Designing a minibinder for an Actinomycetota peptidase domain

The target is a peptidase S24/S26A/S26B/S26C domain-containing protein from an Actinomycetota bacterium.

Target sequence: MYQGWLGQGWLGHNGVVWWRPNTWGIAKVEGLSMVPTLAPRDKILVHYGAHWGVGDIVLVSQGLRTDVKRVTQVTGQEVWVEGDNALVSIDSRQYGSIAIEQVVAKAIVRLPNLRWKFGSRTKQ

Starting binder, 91 residues: DEVIVYHFNSKNFSEEERAERVRNIGEALLDDQDDISGKEEKVKFAAAIEDILNEIDLDDKELEKNADKIRKKIEKRIQKFLEELEKAKAQ

Backbone model:
Amino acid sequence: MYQGWLGQGWLGHNGVVWWRPNTWGIAKVEGLSMVPTLAPRDKILVHYGAHWGVGDIVLVSQGLRTDVKRVTQVTGQEVWVEGDNALVSIDSRQYGSIAIEQVVAKAIVRLPNLRWKFGSRTKQ
Amino acid sequence: DEVIVYHFNSKNFSEEERAERVRNIGEALLDDQDDISGKEEKVKFAAAIEDILNEIDLDDKELEKNADKIRKKIEKRIQKFLEELEKAKAQ
Repeated sequence: MYQGWLGQGWLGHNGVVWWRPNTWGIAKVEGLSMVPTLAPRDKILVHYGAHWGVGDIVLVSQGLRTDVKRVTQVTGQEVWVEGDNALVSIDSRQYGSIAIEQVVAKAIVRLPNLRWKFGSRTKQ
Repeated sequence: DEVIVYHFNSKNFSEEERAERVRNIGEALLDDQDDISGKEEKVKFAAAIEDILNEIDLDDKELEKNADKIRKKIEKRIQKFLEELEKAKAQ
């Protein structure tokens, strides 16, 4: 069990946050880097206070951009993240390890996709 | 961005700020559902989700345990919402 947080803070989308908030968020997936695990328009429930470790899907702050990636390695205060779609993911394989504080939230669960009802809705 | 994040439940929000966020979340969550046309219905859904999340008393162990419970509650609420929408359309 990896405990990747230090209880001190994290990097948010709009800057550095010194203390980890105990808040929920919903992330709407826009990119392809986590296909087939997460597809564009998928919604995931995230928590900014959750412990995370190797294997977990997390949100990563990259300055003005927030990415979704999988933690594949943790070494000291450095984290290696990869998208599940290696063909398109720009991640640690390109930019190396990230600081542990850049991991800002853990994906808890993918929300149900209402479109799974066969797409049989009336279409005009 | 690879994701757009909508935050729930901040102690620092006024009631008006919270209502606006709930509206925006409802629209974002349900923007690809052709059967859900009303803004009020989307807000009602988002508010129900926020209520479920506010019931959760989280430490790390309870968070992992509650993930499946949260998913099931959300699934049940979605099903109820769809049933209510179907009744309204029958009028």

The site spans several target strands and their neighbouring loops. The binder's first strand pairs with the target backbone at W24, I26 and K28, while its helices cover a hydrophobic surface that includes target W24, L45, V109 and P112. All structures and effects on binding here are computed, not measured. Each mutant is made from, and compared with, the incumbent, the best design so far.

1. Problem: I need a binder at least as good as the incumbent. Does D60K clear that bar? Solution: Yes, it is predicted to match it. In the binder's third helix, D60 hydrogen-bonds to target H51, whereas lysine only grazes target N22. With small contact adjustments elsewhere, that hydrogen bond appears dispensable. The starting design stays.

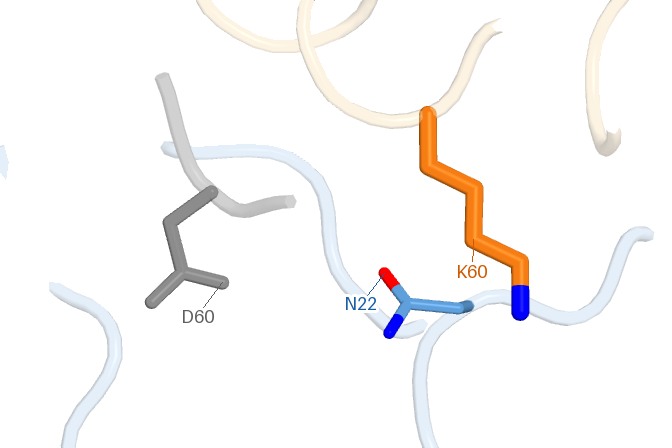
D60K near target N22, with the old side chain gray (old binder overlaid on the new pose), the new one orange and the target blue. Each close-up shows one of several predicted models, with close polar atoms joined by dashes; the text follows the consensus of the predictions, so the two can differ.

2. Problem: Is binding preserved, improved or reduced following D31E and L53G? Solution: Reduced, by prediction, and neither is kept. Glutamate at loop position 31 retains the salt bridges to target K28 and K43. Glycine in the second helix gives up leucine's packing against target W24 and L45. That loss is the likelier cause, although this mutant cannot separate the changes.

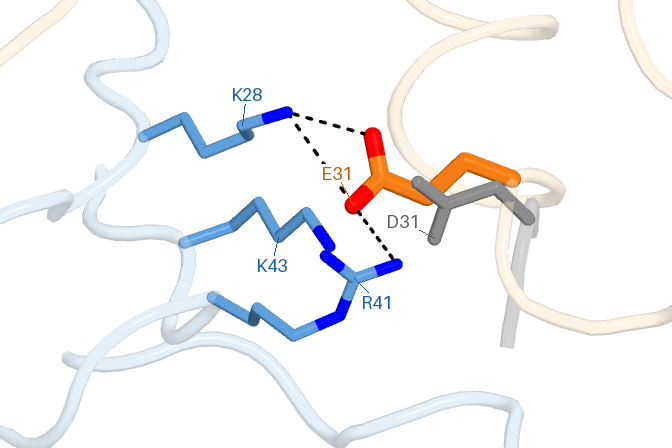
D31E with target K28, R41 and K43.

3. Problem: If you try E2R, what outcome do you anticipate? Solution: Essentially no change in predicted binding, so the incumbent stays. Near the binder's N-terminus, E2 makes backbone hydrogen bonds with target E30, G31 and T66. Arginine keeps the E30 bond and lies against the like-charged target R65. New contacts from binder L30 and L82 to target L114 may offset any cost.

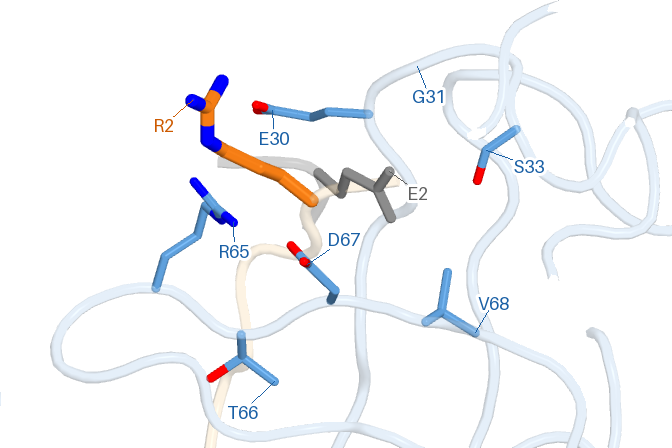
E2R with target residues including E30, G31, R65 and T66.

4. Problem: Do Y6F and L58I together strengthen binding? Solution: No, computed binding stays about the same, and neither is kept. Phenylalanine lacks tyrosine's hydroxyl but preserves the strand's backbone bond to target I26. Loop residue 58 trades target W24 and H47 for N22. Both changes are conservative, which may explain why the pair is tolerated.

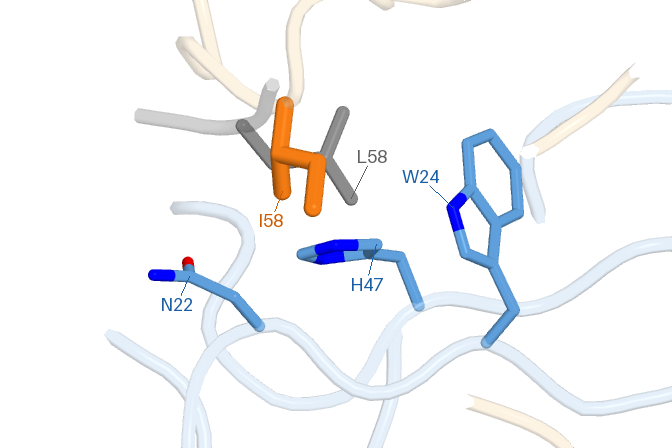
L58I with target N22, W24 and H47.

5. Problem: How does I36L compare with the incumbent in affinity? Solution: Its predicted affinity is a close match, and it is not adopted. I36, in the second helix, has no stable target partner, and leucine merely brushes target W116. The position seems too peripheral for this difference in shape to matter.

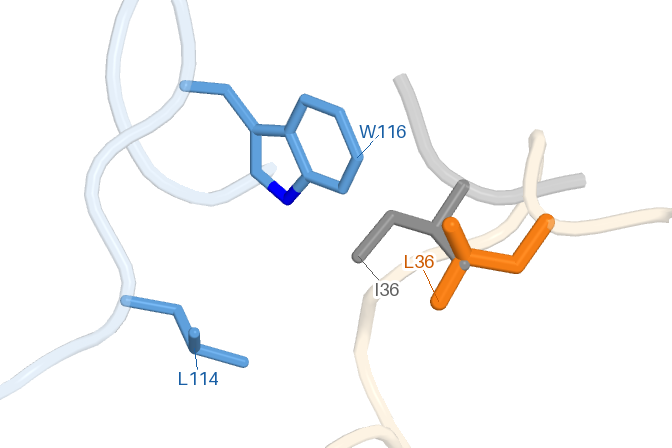
I36L with target L114 and W116.

6. Problem: In short, what is the expected effect of E2K on binding? Solution: It is expected to have little effect, so the incumbent stays. Glutamate's backbone bonds give way to glancing contacts around target E30 and T66, while binder L30 gains target L114. As with arginine, reversing the charge here appears tolerable.

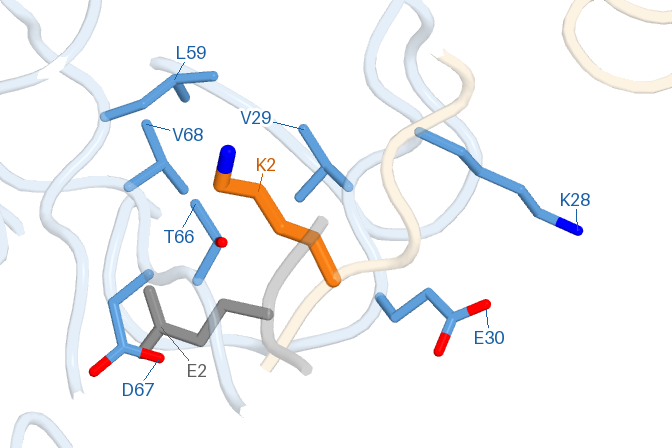
E2K with target residues including K28, E30, T66 and D67.

7. Problem: Is D32G at least as good as the incumbent? Solution: Yes, it is predicted to match it, without replacing it. Loop residue D32 only skims target R41, and glycine has no lasting contact. Despite their opposite charges, D32 and R41 apparently have little interaction to lose.

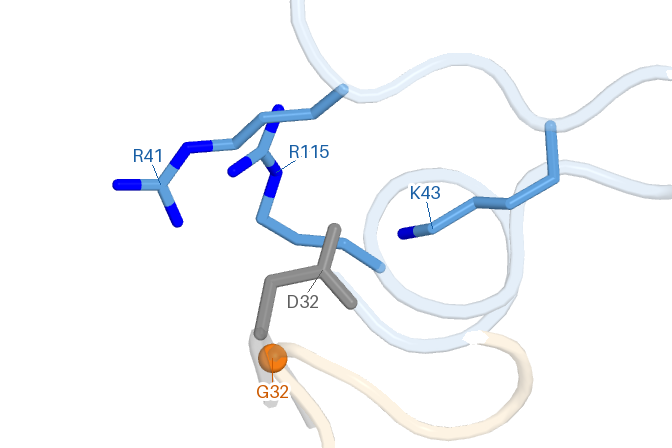
D32G with target R41, K43 and R115.

8. Problem: Does D57S preserve, improve or reduce binding? Solution: It improves predicted binding, and this mutant becomes the incumbent. Neither aspartate nor serine at this loop position holds a contact with the target. Elsewhere, binder L30 gains target L114, while binder D31 loses its salt bridge to K43 and binder L63 leaves H47. These contacts do not explain the gain.

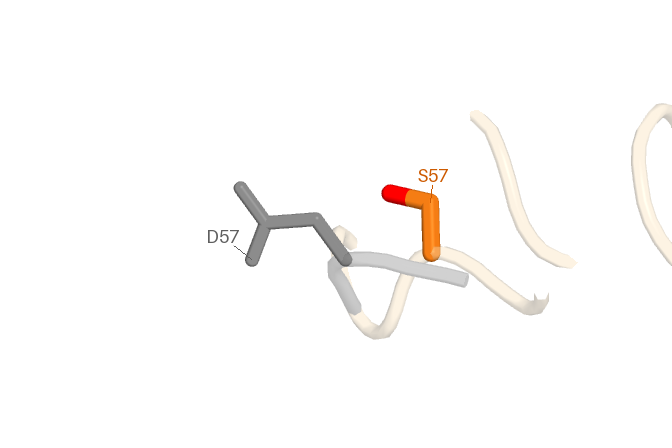
D57S, with no target residue near enough to draw.

9. Problem: What do you anticipate from E64D together with A67T? Solution: An improvement in predicted binding, and both are carried forward. In the third helix, residue 64 exchanges a salt bridge with target K106 for a hydrogen bond and packing with target H51. In the adjoining loop, threonine keeps alanine's contact with target I108 and adds a hydrogen bond to K106, a mixed setting that plausibly suits its methyl and hydroxyl groups. The binder also shifts on the target, and neither change can be credited alone.

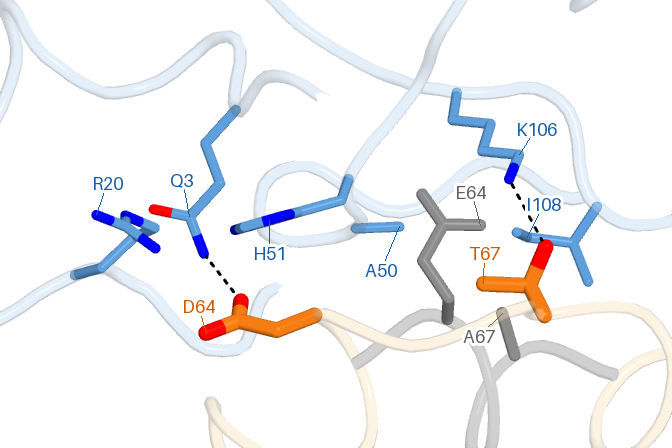
E64D and A67T with target residues including H51, K106 and I108, the old binder overlaid on the new pose.

10. Problem: Does E2N strengthen binding? Solution: No, modelled binding stays about the same, and E2 is retained. In this incumbent, E2 has a salt bridge to target K69 but also sits beside the negatively charged target D67. Asparagine drops both, keeps the backbone bond to target E30 and hydrogen-bonds to R65. The losses and gains may cancel.

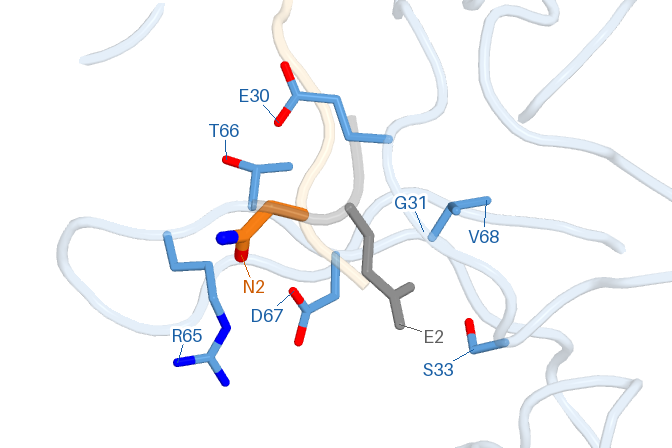
E2N with target residues including E30, S33, R65 and D67.

11. Problem: How does the affinity of F8Y compare with the incumbent's? Solution: It is predicted to fall far short, and the change is dropped. Strand residue F8 rests on target W24, G25 and I26 and bonds to the W24 backbone. Tyrosine keeps only the packing against W24, and the binder moves. Its added hydroxyl may be too bulky or polar for this spot.

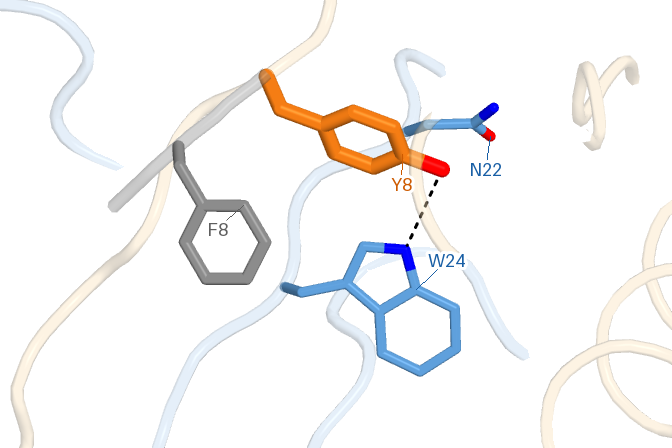
F8Y with target N22 and W24, the old binder overlaid on the new pose.

12. Problem: Briefly, what effect is expected from F8I? Solution: It is expected to enhance binding, and it joins the incumbent. Isoleucine preserves both the backbone bond to target W24 and the packing across W24, G25 and I26. Binder D1 also gains bonds to target S33 and K69, as binder E2 loses those to S33 and T66. With the local partners unchanged, a compact, nonpolar, strand-favoring side chain may simply fit better than either ring.

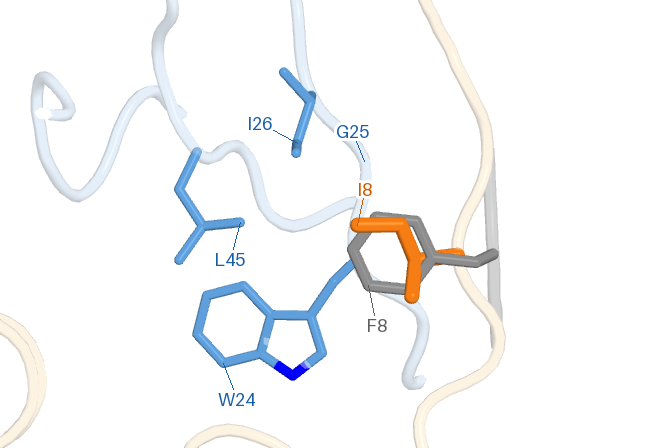
F8I with target W24, G25, I26 and L45.

13. Problem: Does Y6L clear the bar set by the incumbent? Solution: No, its predicted binding falls far short, so Y6 stays. The backbone bond to target I26 survives, but the binder repositions, with I8 losing target G25 and L30 losing its hydrogen bond to target K28. Since phenylalanine is tolerated alongside L58I, an aromatic ring here may help support the binding geometry.

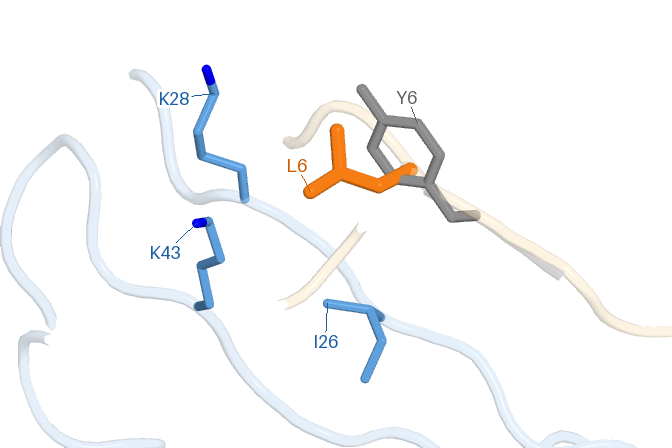
Y6L with target I26, K28 and K43.

14. Problem: Is binding preserved, improved or reduced following L53I? Solution: Reduced, as modelled, so L53 stays. Isoleucine still meets target W24 and L45, but the binder settles differently and its I25 loses target I26. Branching close to the backbone may suit this helical position less well. Together with the mutant containing L53G, this suggests a preference for leucine's size and shape.

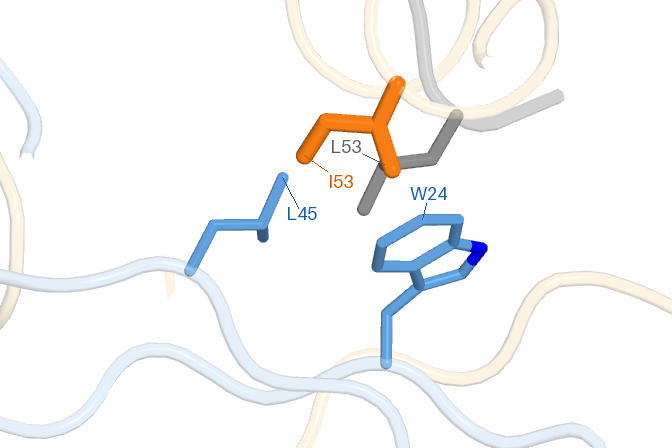
L53I with target W24 and L45.

15. Problem: If you try I74V, what outcome do you anticipate? Solution: A steep decline in predicted binding, and the change is rejected. From the fourth helix, I74 nestles against target W24, L45 and V109. Valine, one carbon smaller, loses W24 and scarcely reaches the others, probably leaving a gap in the hydrophobic interface.

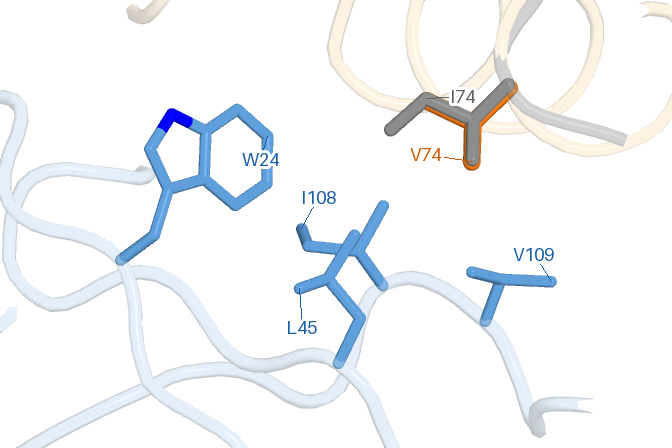
I74V with target W24, L45, I108 and V109.

16. Problem: Does Q33F strengthen binding? Solution: No, computed binding gets much weaker, so Q33 stays. This loop glutamine lightly contacts target R41 and R115, whereas phenylalanine finds no stable partner. The binder shifts, losing the bonds from its D1 to target S33 and K69. A nonpolar ring may suit these charged surroundings poorly, though such faint local contacts do not explain so large a drop.

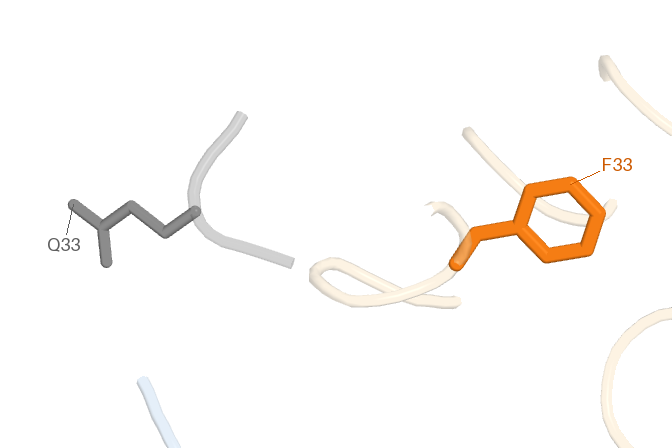
Q33F, with the old binder overlaid on the new pose and no target residue near enough to draw.

The best design overall carries F8I, D57S, E64D and A67T. It is predicted to bind far better than the start, and its interface is modelled with confidence.

Final sequence: DEVIVYHINSKNFSEEERAERVRNIGEALLDDQDDISGKEEKVKFAAAIEDILNEISLDDKELDKNTDKIRKKIEKRIQKFLEELEKAKAQ

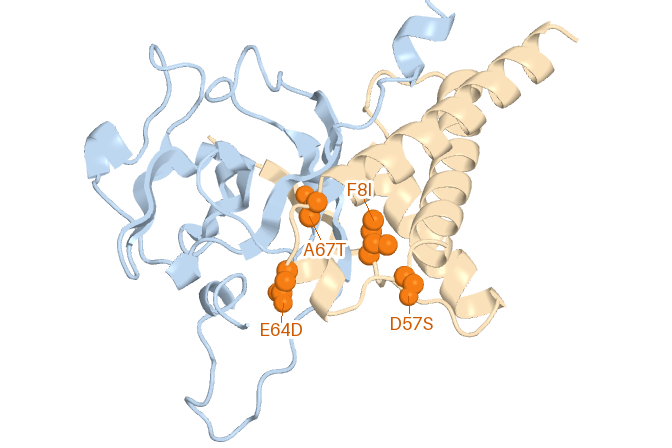
The final complex, with the target pale blue, the binder pale orange and side chains that differ from the start as orange spheres.

The predictions favor a binder strand whose residues 4, 6 and 8 pair with the backbone of target K28, I26 and W24, with an aromatic residue at 6 and isoleucine at 8. They also favor closely fitted hydrophobic side chains over target W24 and L45, namely leucine at binder position 53 and isoleucine at 74. Binder F45, I78 and L82 extend that packing to target P112, though no mutant tests them.

Around this core, the predictions favor polar residues. Binder D31 forms salt bridges with target R41 and K43. Binder D64 and T67 are favored as a pair, ending with a salt bridge to target R20 and a hydrogen bond to target K106, respectively. Serine is favored at binder position 57 for no evident reason, while positions 2, 32, 36 and 60 tolerate the changes tried. In the binder, the predictions argue against tyrosine at 8, leucine at 6, phenylalanine at 33, and shrinking or reshaping the side chains at 53 and 74.